# Mutating a minibinder against a bacterial SCP2 domain-containing protein

Target sequence: MPVFESQAKMYEVLGTLFNLLADDATVGPKFNAEKINLQFIINDPDGEIWLLNGDPKPTVKLGDQGDKADVQMWIAGDDCHDFWLKKLNLPVALAKKKVSAKGPMAKVLALLPLLNPAYAAYPGIAKDNGLPV

Starting binder, 72 residues: ESLLEEYIFQQPDPEARRVERRFLRFLRRKPDPNEATVRRVLRRARRLRRRHPKAAEFFDEIIEMAEQQLPQ

Here is the predicted structure of the unmutated complex.
């Protein structure tokens, strides 16, 4: 059974997570400094989550925006859940294609340090939404 | 595939490219993500970085990715 039973459930959980990053006083400005728009493309269930740079802070958008993404990430819903629980070894997951990424390599790697607050928050968000932790 | 393989494809030095490809095969053989596996990846990446300076950019990226996934 998929961890996210529906797109709506996935958007509720991951939207909360991404808004936490966008609102973070350290993460928000550092993300904006990269001058990029990030698109997470998820399957099972299908969905897209965008993090758009801009003033006064990044904006989270759910679903296709018709925008141009500078960095794209592809991941299945179950793997996405495992990723935020830190159950994926990222170099291994990339090598095995559980996670795929496209975009300027330097920009992709610059985003990795920004994820720590999300790693810290996700288990609680997932538990509060009835997801396995 | 796309990120790591693209990086390897763009490596101009043949010996460095062979080392990077061998490491990619090593990553593909790892069974599961756990702290011991992450530390094993780091140890090998750091050793190869020292021995093959022309591959340093590739291994620096691997090291950064793996360090982000360690607890504390």
């Amino acid at each position: 059974m998929p961890v996210f039973e529906s797109q709506a459930k996935m958007y509720e959980v991951l939207g909360t997570l991404f808004n936490l990053l966008a609102d973070d006083a350290t993460v928000g400005p550092k993300f904006n400094a990269e001058k990029i728009n990030l698109q997470f493309i998820i399957n099972d269930p299908d969905g897209e989550i965008w993090l758009l740079n801009g003033d006064p802070k990044p904006t989270v958008k759910l679903g296709d925006q018709g925008d141009k993404a500078d960095v794209q990430m592809w991941i299945a819903g179950d793997d996405c859940h495992d990723f935020w629980l830190k159950k994926l070894n990222l170099p291994v997951a990339l090598a095995k294609k559980k996670v795929s990424a496209k975009g300027p390599m330097a920009k992709v790697l610059a985003l990795l340090p920004l994820l720590n607050p999300a790693y810290a928050a996700y288990p609680g968000i997932a538990k509060d939404n009835g997801l396995p932790v | 595939e796309s990120l790591l393989e693209e990086y390897i494809f763009q490596q101009p030095d043949p010996e460095a490219r062979r080392v990077e490809r061998r490491f990619l095969r090593f990553l593909r053989r790892k069974p599961d993500p756990n702290e011991a596996t992450v530390r094993r990846v780091l140890r090998r990446a750091r050793r190869l970085r020292r021995r093959h300076p022309k591959a340093a950019e590739f291994f620096d990226e691997i090291i950064e990715m793996a360090e982000q996934q360690l607890p504390q």

The site on this SCP2 domain-containing protein is largely helical and runs from D78 to Y119. It includes acidic D79 and D82, lysines such as K96 and K98, and nonpolar residues such as L88, P91, L94, M105 and L109. All structures and binding changes here are computer predictions, not laboratory measurements.

Each variant is made from, and compared with, the working design, meaning the best so far.

## 1. L27M

Problem: The starting binder has no reliable placement on the target, so the contacts of its L27, in helix 2, are unknown. What does L27M do?

Solution: The variant scores below the start and is dropped. It cannot be placed reliably either, so no contact explains why.

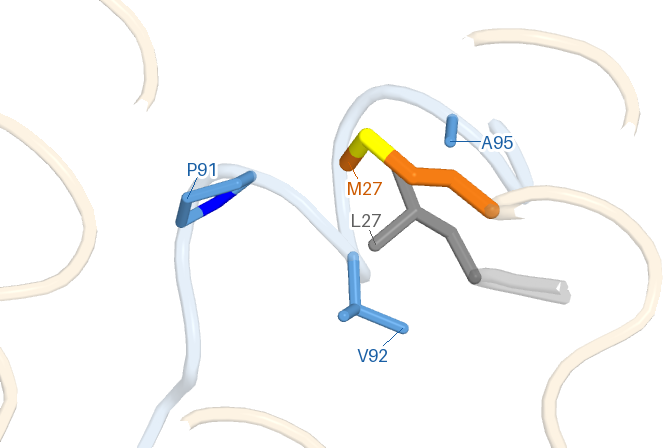
L27M near target P91, V92 and A95, with the old side chain gray, the new one orange and target residues blue. These views use one predicted model apiece and draw its polar contacts as dashes; the description keeps to bonds found in a majority of the models.

## 2. L4E/V38F

Problem: L4E/V38F adds a charge to helix 1 and an aromatic ring to helix 3, where the old residues have no known partners. How does it fare?

Solution: The modelled interaction gets weaker, and the start remains the working design. The placement is still uncertain, leaving the cause open.

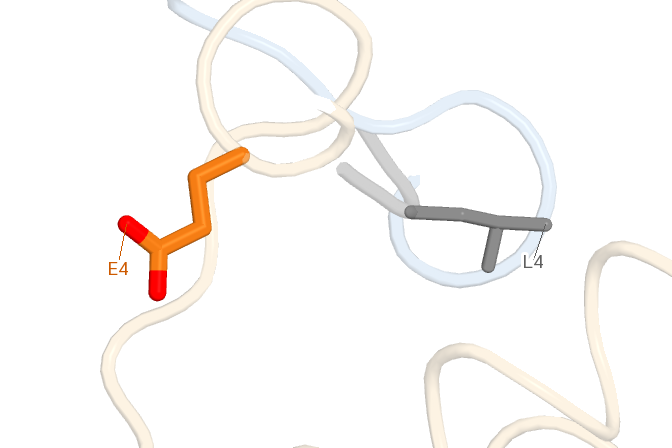
L4E, with the old binder overlaid on the new pose and no target residue near enough to draw.

## 3. Q10K/L24V/D32E/E61A

Problem: Q10K/L24V/D32E/E61A alters helix 1, helix 2, the following loop and helix 4, again with no known contacts to go on. What happens?

Solution: This variant scores above the start and becomes the working design. Binder E32 forms a salt bridge with target K98, and A61 rests against target L109. Binder V24 only grazes target A95, and K10 has no consistent partner. A longer acid reaching a lysine and a charge removed beside a leucine may both help, but neither is tested alone.

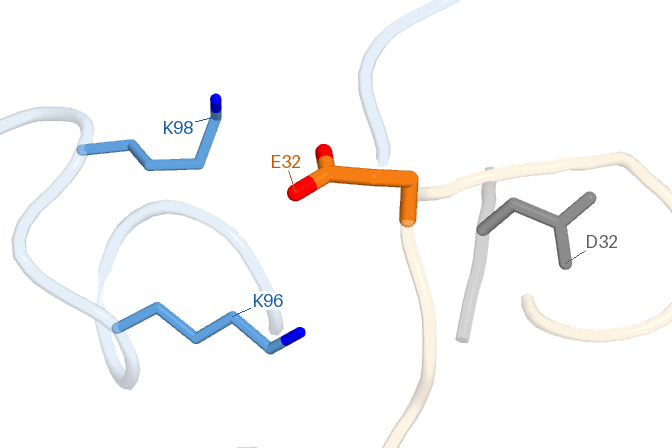
D32E with target K96 and K98.

## 4. S2D/P33R

Problem: Binder S2 brushes target L94 and A101, while P33 brushes target K87 and L88. What comes of S2D/P33R at these loop positions?

Solution: The modelled interaction gets much stronger, and both mutations are kept. R33 forms salt bridges with target D79 and D82 and lies against L88, while D2 makes only glancing contacts. Binder E32 gains packing with target L88, a backbone hydrogen bond with N89 and a salt bridge with K96, though binder Q68 loses its bond to target K86. Pairing arginine with two acids probably anchors the loop, but S2D may contribute.

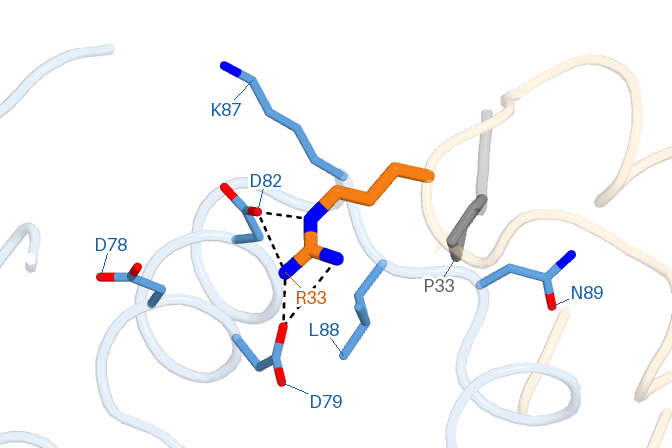
P33R with target D79, D82 and L88.

## 5. L3M/Y7F/V24A/K30T

Problem: Binder L3 touches target A101, M105 and V108, with a backbone hydrogen bond to A101. Y7 meets target M105, V24 skims target A95, and K30 touches target V92 and bonds through its backbone to K96. Does L3M/Y7F/V24A/K30T matter?

Solution: It scores about level with the working design and is not kept. M3 trades the backbone bond for contact with target K102, and the other three keep their partners. A few contacts elsewhere disappear. These substitutions seem tolerated, unless their effects cancel.

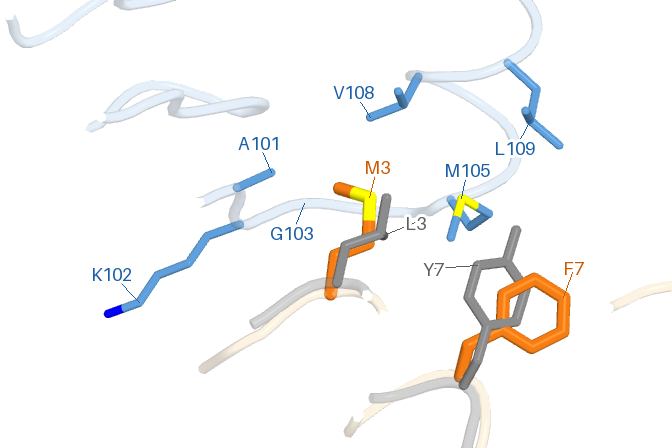
L3M/Y7F with target A101, K102, M105 and V108.

## 6. L3F

Problem: L3, in helix 1, sits against target A101, M105 and V108. How does the larger, aromatic side chain of L3F fare there?

Solution: L3F scores above the working design and is carried forward. The backbone bond to target A101 goes, but F3 keeps all three packing partners and adds L109, while binder E6 now meets target M105. The ring likely covers this nonpolar patch more fully.

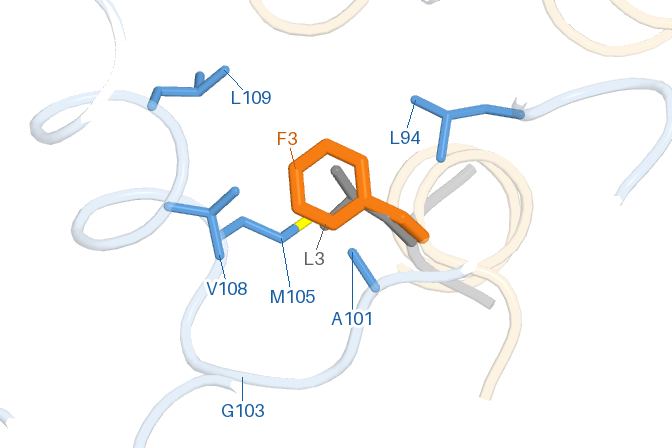
L3F with target A101, M105, V108 and L109.

## 7. E6D/E32R/R33N/M65L

Problem: Binder E32 pairs with target K96, and R33 with target D79 and D82. E6 touches target M105, and M65, in helix 4, covers target L90, P91 and L94. What follows from E6D/E32R/R33N/M65L?

Solution: The modelled interaction is essentially unchanged, so the working design stays. N33 loses both salt bridges. R32 gives up the bridge to target K96 and sits near the like charge of K98, but pairs with D79, which may compensate. D6 and L65 keep the old contacts, with L65 adding target L109.

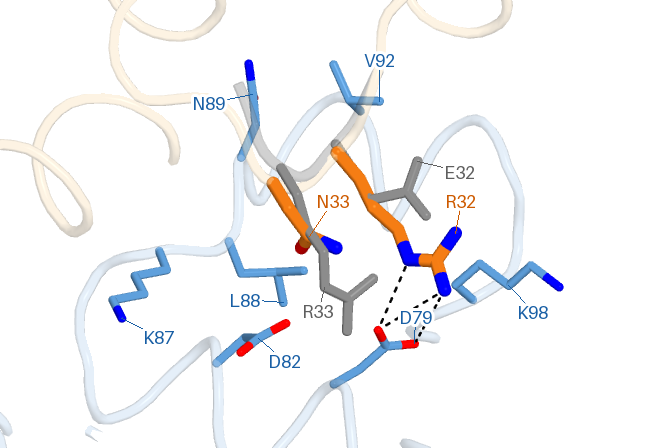
E32R/R33N with target D79, D82, L88 and K98.

## 8. L27F

Problem: Binder L27 now nestles against target P91, V92 and A95. What is the effect of enlarging it with L27F?

Solution: The variant scores far below the working design and is discarded. The binder no longer has a dependable placement, perhaps because the rigid ring does not fit where leucine does.

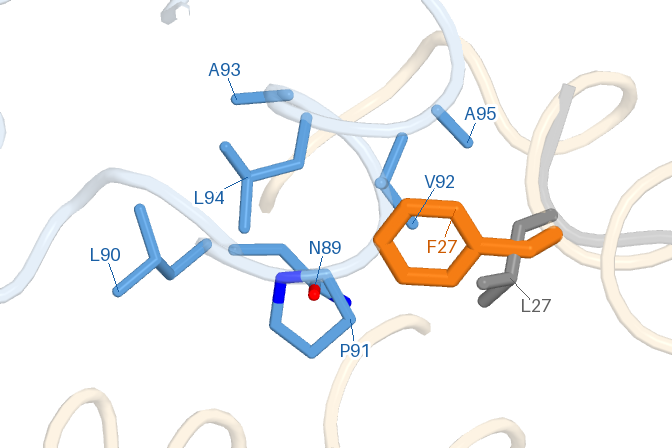
L27F overlaid on the earlier pose, with target P91, V92 and A95.

## 9. D2E/F3I/V24I/E64L

Problem: Binder D2 and V24 hardly reach the target, F3 covers the patch around target M105, and E64, in helix 4, touches target L112. Where does D2E/F3I/V24I/E64L land?

Solution: It roughly ties with the working design, which is retained. I3 contacts target L94, M105 and V108 and restores the backbone bond to A101. Target L109 now meets binder L64 instead of position 3, while E2 and I24 remain peripheral. In this combination, position 3 apparently need not be aromatic.

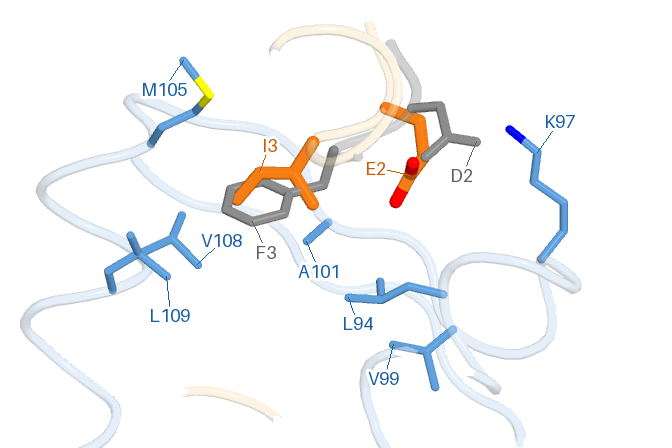
D2E/F3I with target L94, A101, M105 and V108.

## 10. R28W

Problem: R28, in helix 2, leans on target A95 and hydrogen-bonds to its backbone. What does R28W do?

Solution: The modelled interaction gets far weaker, so R28 stays. No trustworthy placement remains. Tryptophan may be too bulky here, or unable to reproduce the flexible arginine's hydrogen bond.

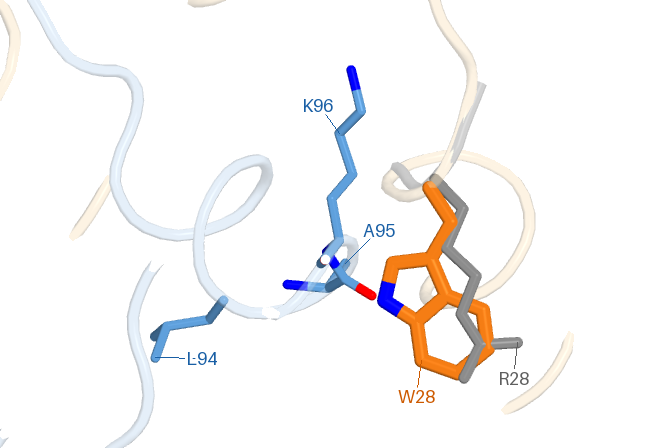
R28W overlaid on the earlier pose, with target L94, A95 and K96.

## 11. K30I/M65K

Problem: Binder loop residue K30 contacts target V92 and K96, and M65 lies on target L90, P91 and L94. How does K30I/M65K compare?

Solution: It scores far below the working design and is dropped. Both positions keep their partners and little shifts elsewhere, so contacts alone do not explain this. Burying lysine's charge against nonpolar residues is a plausible cost, although K30I cannot be excluded.

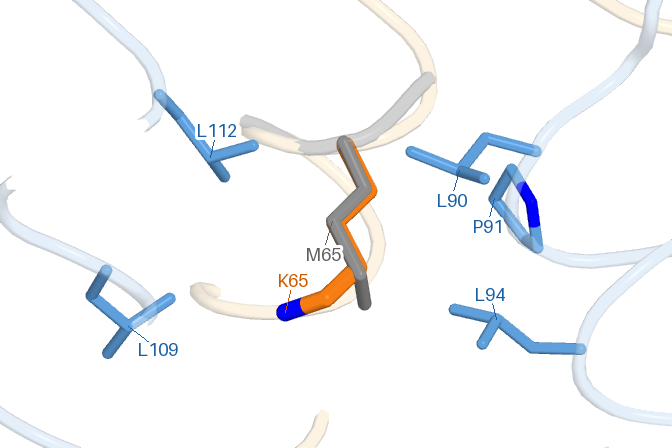
M65K with target L90, P91 and L94.

## 12. Y7F/R33Q

Problem: Binder Y7 touches target M105, while R33 bridges target D79 and D82. What results from Y7F/R33Q?

Solution: The modelled interaction weakens, and neither mutation is kept. F7 still meets target M105, but Q33 offers only a hydrogen bond to target D79, and binder E32 leaves target L88. The lost charge is the likelier cause, since Y7F appeared tolerated in variant 5.

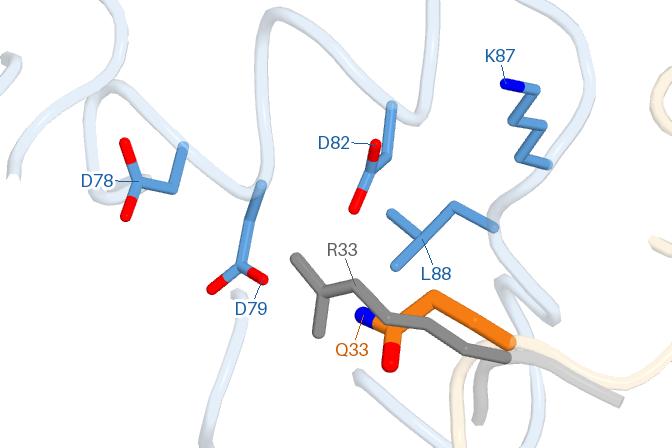
R33Q with target D79, D82 and L88.

## 13. P31K/R33E

Problem: Binder P31 lightly touches target V92 and K96, in the loop where R33 pairs with the two target aspartates. What about P31K/R33E?

Solution: This pair scores below the working design and is set aside. E33 bonds to the backbone of target N89 instead, and K31 just grazes target K96. Binder E32 loses its hold on target L88, N89 and V92. Repulsion from the aspartates or loss of proline's rigidity may unsettle the loop, outweighing contacts gained elsewhere.

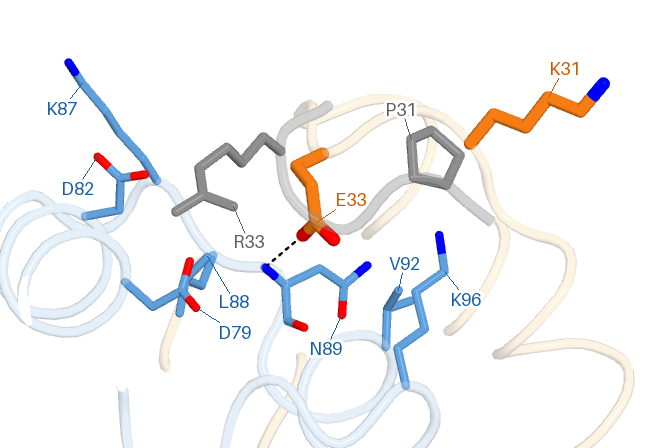
P31K/R33E with target D79, D82, N89 and K96.

## 14. R33F

Problem: Besides its salt bridges, binder R33 lies against target L88. How does R33F, large but nonpolar, perform?

Solution: The modelled interaction gets much weaker, and R33 is retained. F33 rests on target K87 alone, and binder Q68 loses its hydrogen bond to target Y119. This single mutation suggests that bulk cannot replace a positive charge beside the acids.

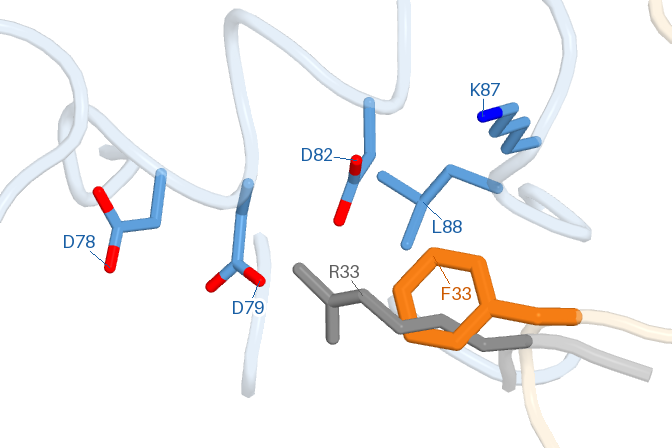
R33F with target D79, D82 and K87.

## 15. F3S/Q69N

Problem: Binder F3 covers target A101, M105, V108 and L109. Q69, in helix 4, hydrogen-bonds to target Y119 and the backbones of F83, K87 and L88. What does F3S/Q69N bring?

Solution: The variant scores below the working design and is not adopted. S3 hydrogen-bonds to target A101 but gives up V108 and L109. N69 bonds only to the backbones of target L88 and L90. Both side chains seem too short for the old contacts, and their effects cannot be separated.

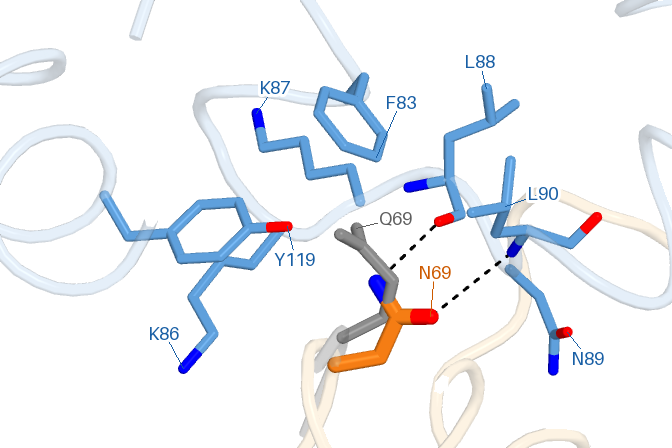
Q69N with target F83, L88, L90 and Y119.

## 16. E32L/Q69K

Problem: Binder E32 touches target L88, V92, A93 and K98 and bonds with N89 and K96, while Q69 holds its hydrogen-bond network around target F83 and Y119. How does E32L/Q69K fare?

Solution: It scores far below the working design and is dropped, with no reliable placement left. Leucine cannot form a salt bridge, and lysine cannot both donate and accept hydrogen bonds as glutamine's amide does. Either loss could be responsible.

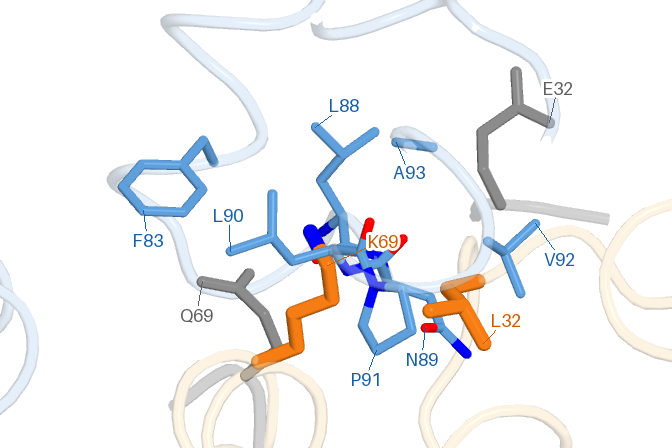
E32L/Q69K overlaid on the earlier pose, with target F83, L88, N89 and V92.

## What this target wants

The best design is variant 6, carrying S2D/L3F/Q10K/L24V/D32E/P33R/E61A. It scores far above the start and has a confidently predicted interface.

Final sequence: EDFLEEYIFKQPDPEARRVERRFVRFLRRKPERNEATVRRVLRRARRLRRRHPKAAEFFDAIIEMAEQQLPQ

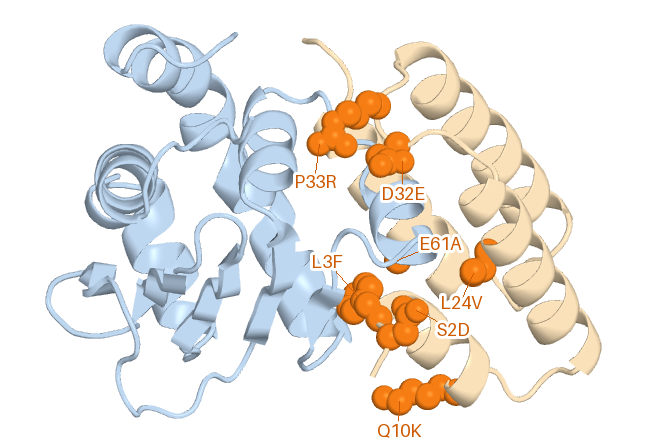
The final complex, with the target pale blue, the binder pale orange and side chains that differ from the start as orange spheres.

The predictions favor a binder loop with complementary charges: E32 facing target K96, and R33 facing target D79 and D82. Replacing R33 is tolerated only in the variant that supplies arginine at position 32. They also favor a large hydrophobic residue at binder position 3, against target M105 and V108, with L27 and R28 retained beside target A95.

Combined mutations suggest, less firmly, a preference for methionine or leucine at binder position 65, alanine at 61 beside target L109, and glutamine at 69 to reach the target backbone. The predictions disfavor bulky rings at binder positions 27, 28 and 33, leaving the target's aspartates without a positive partner, and probably serine at 3 or lysine at 65.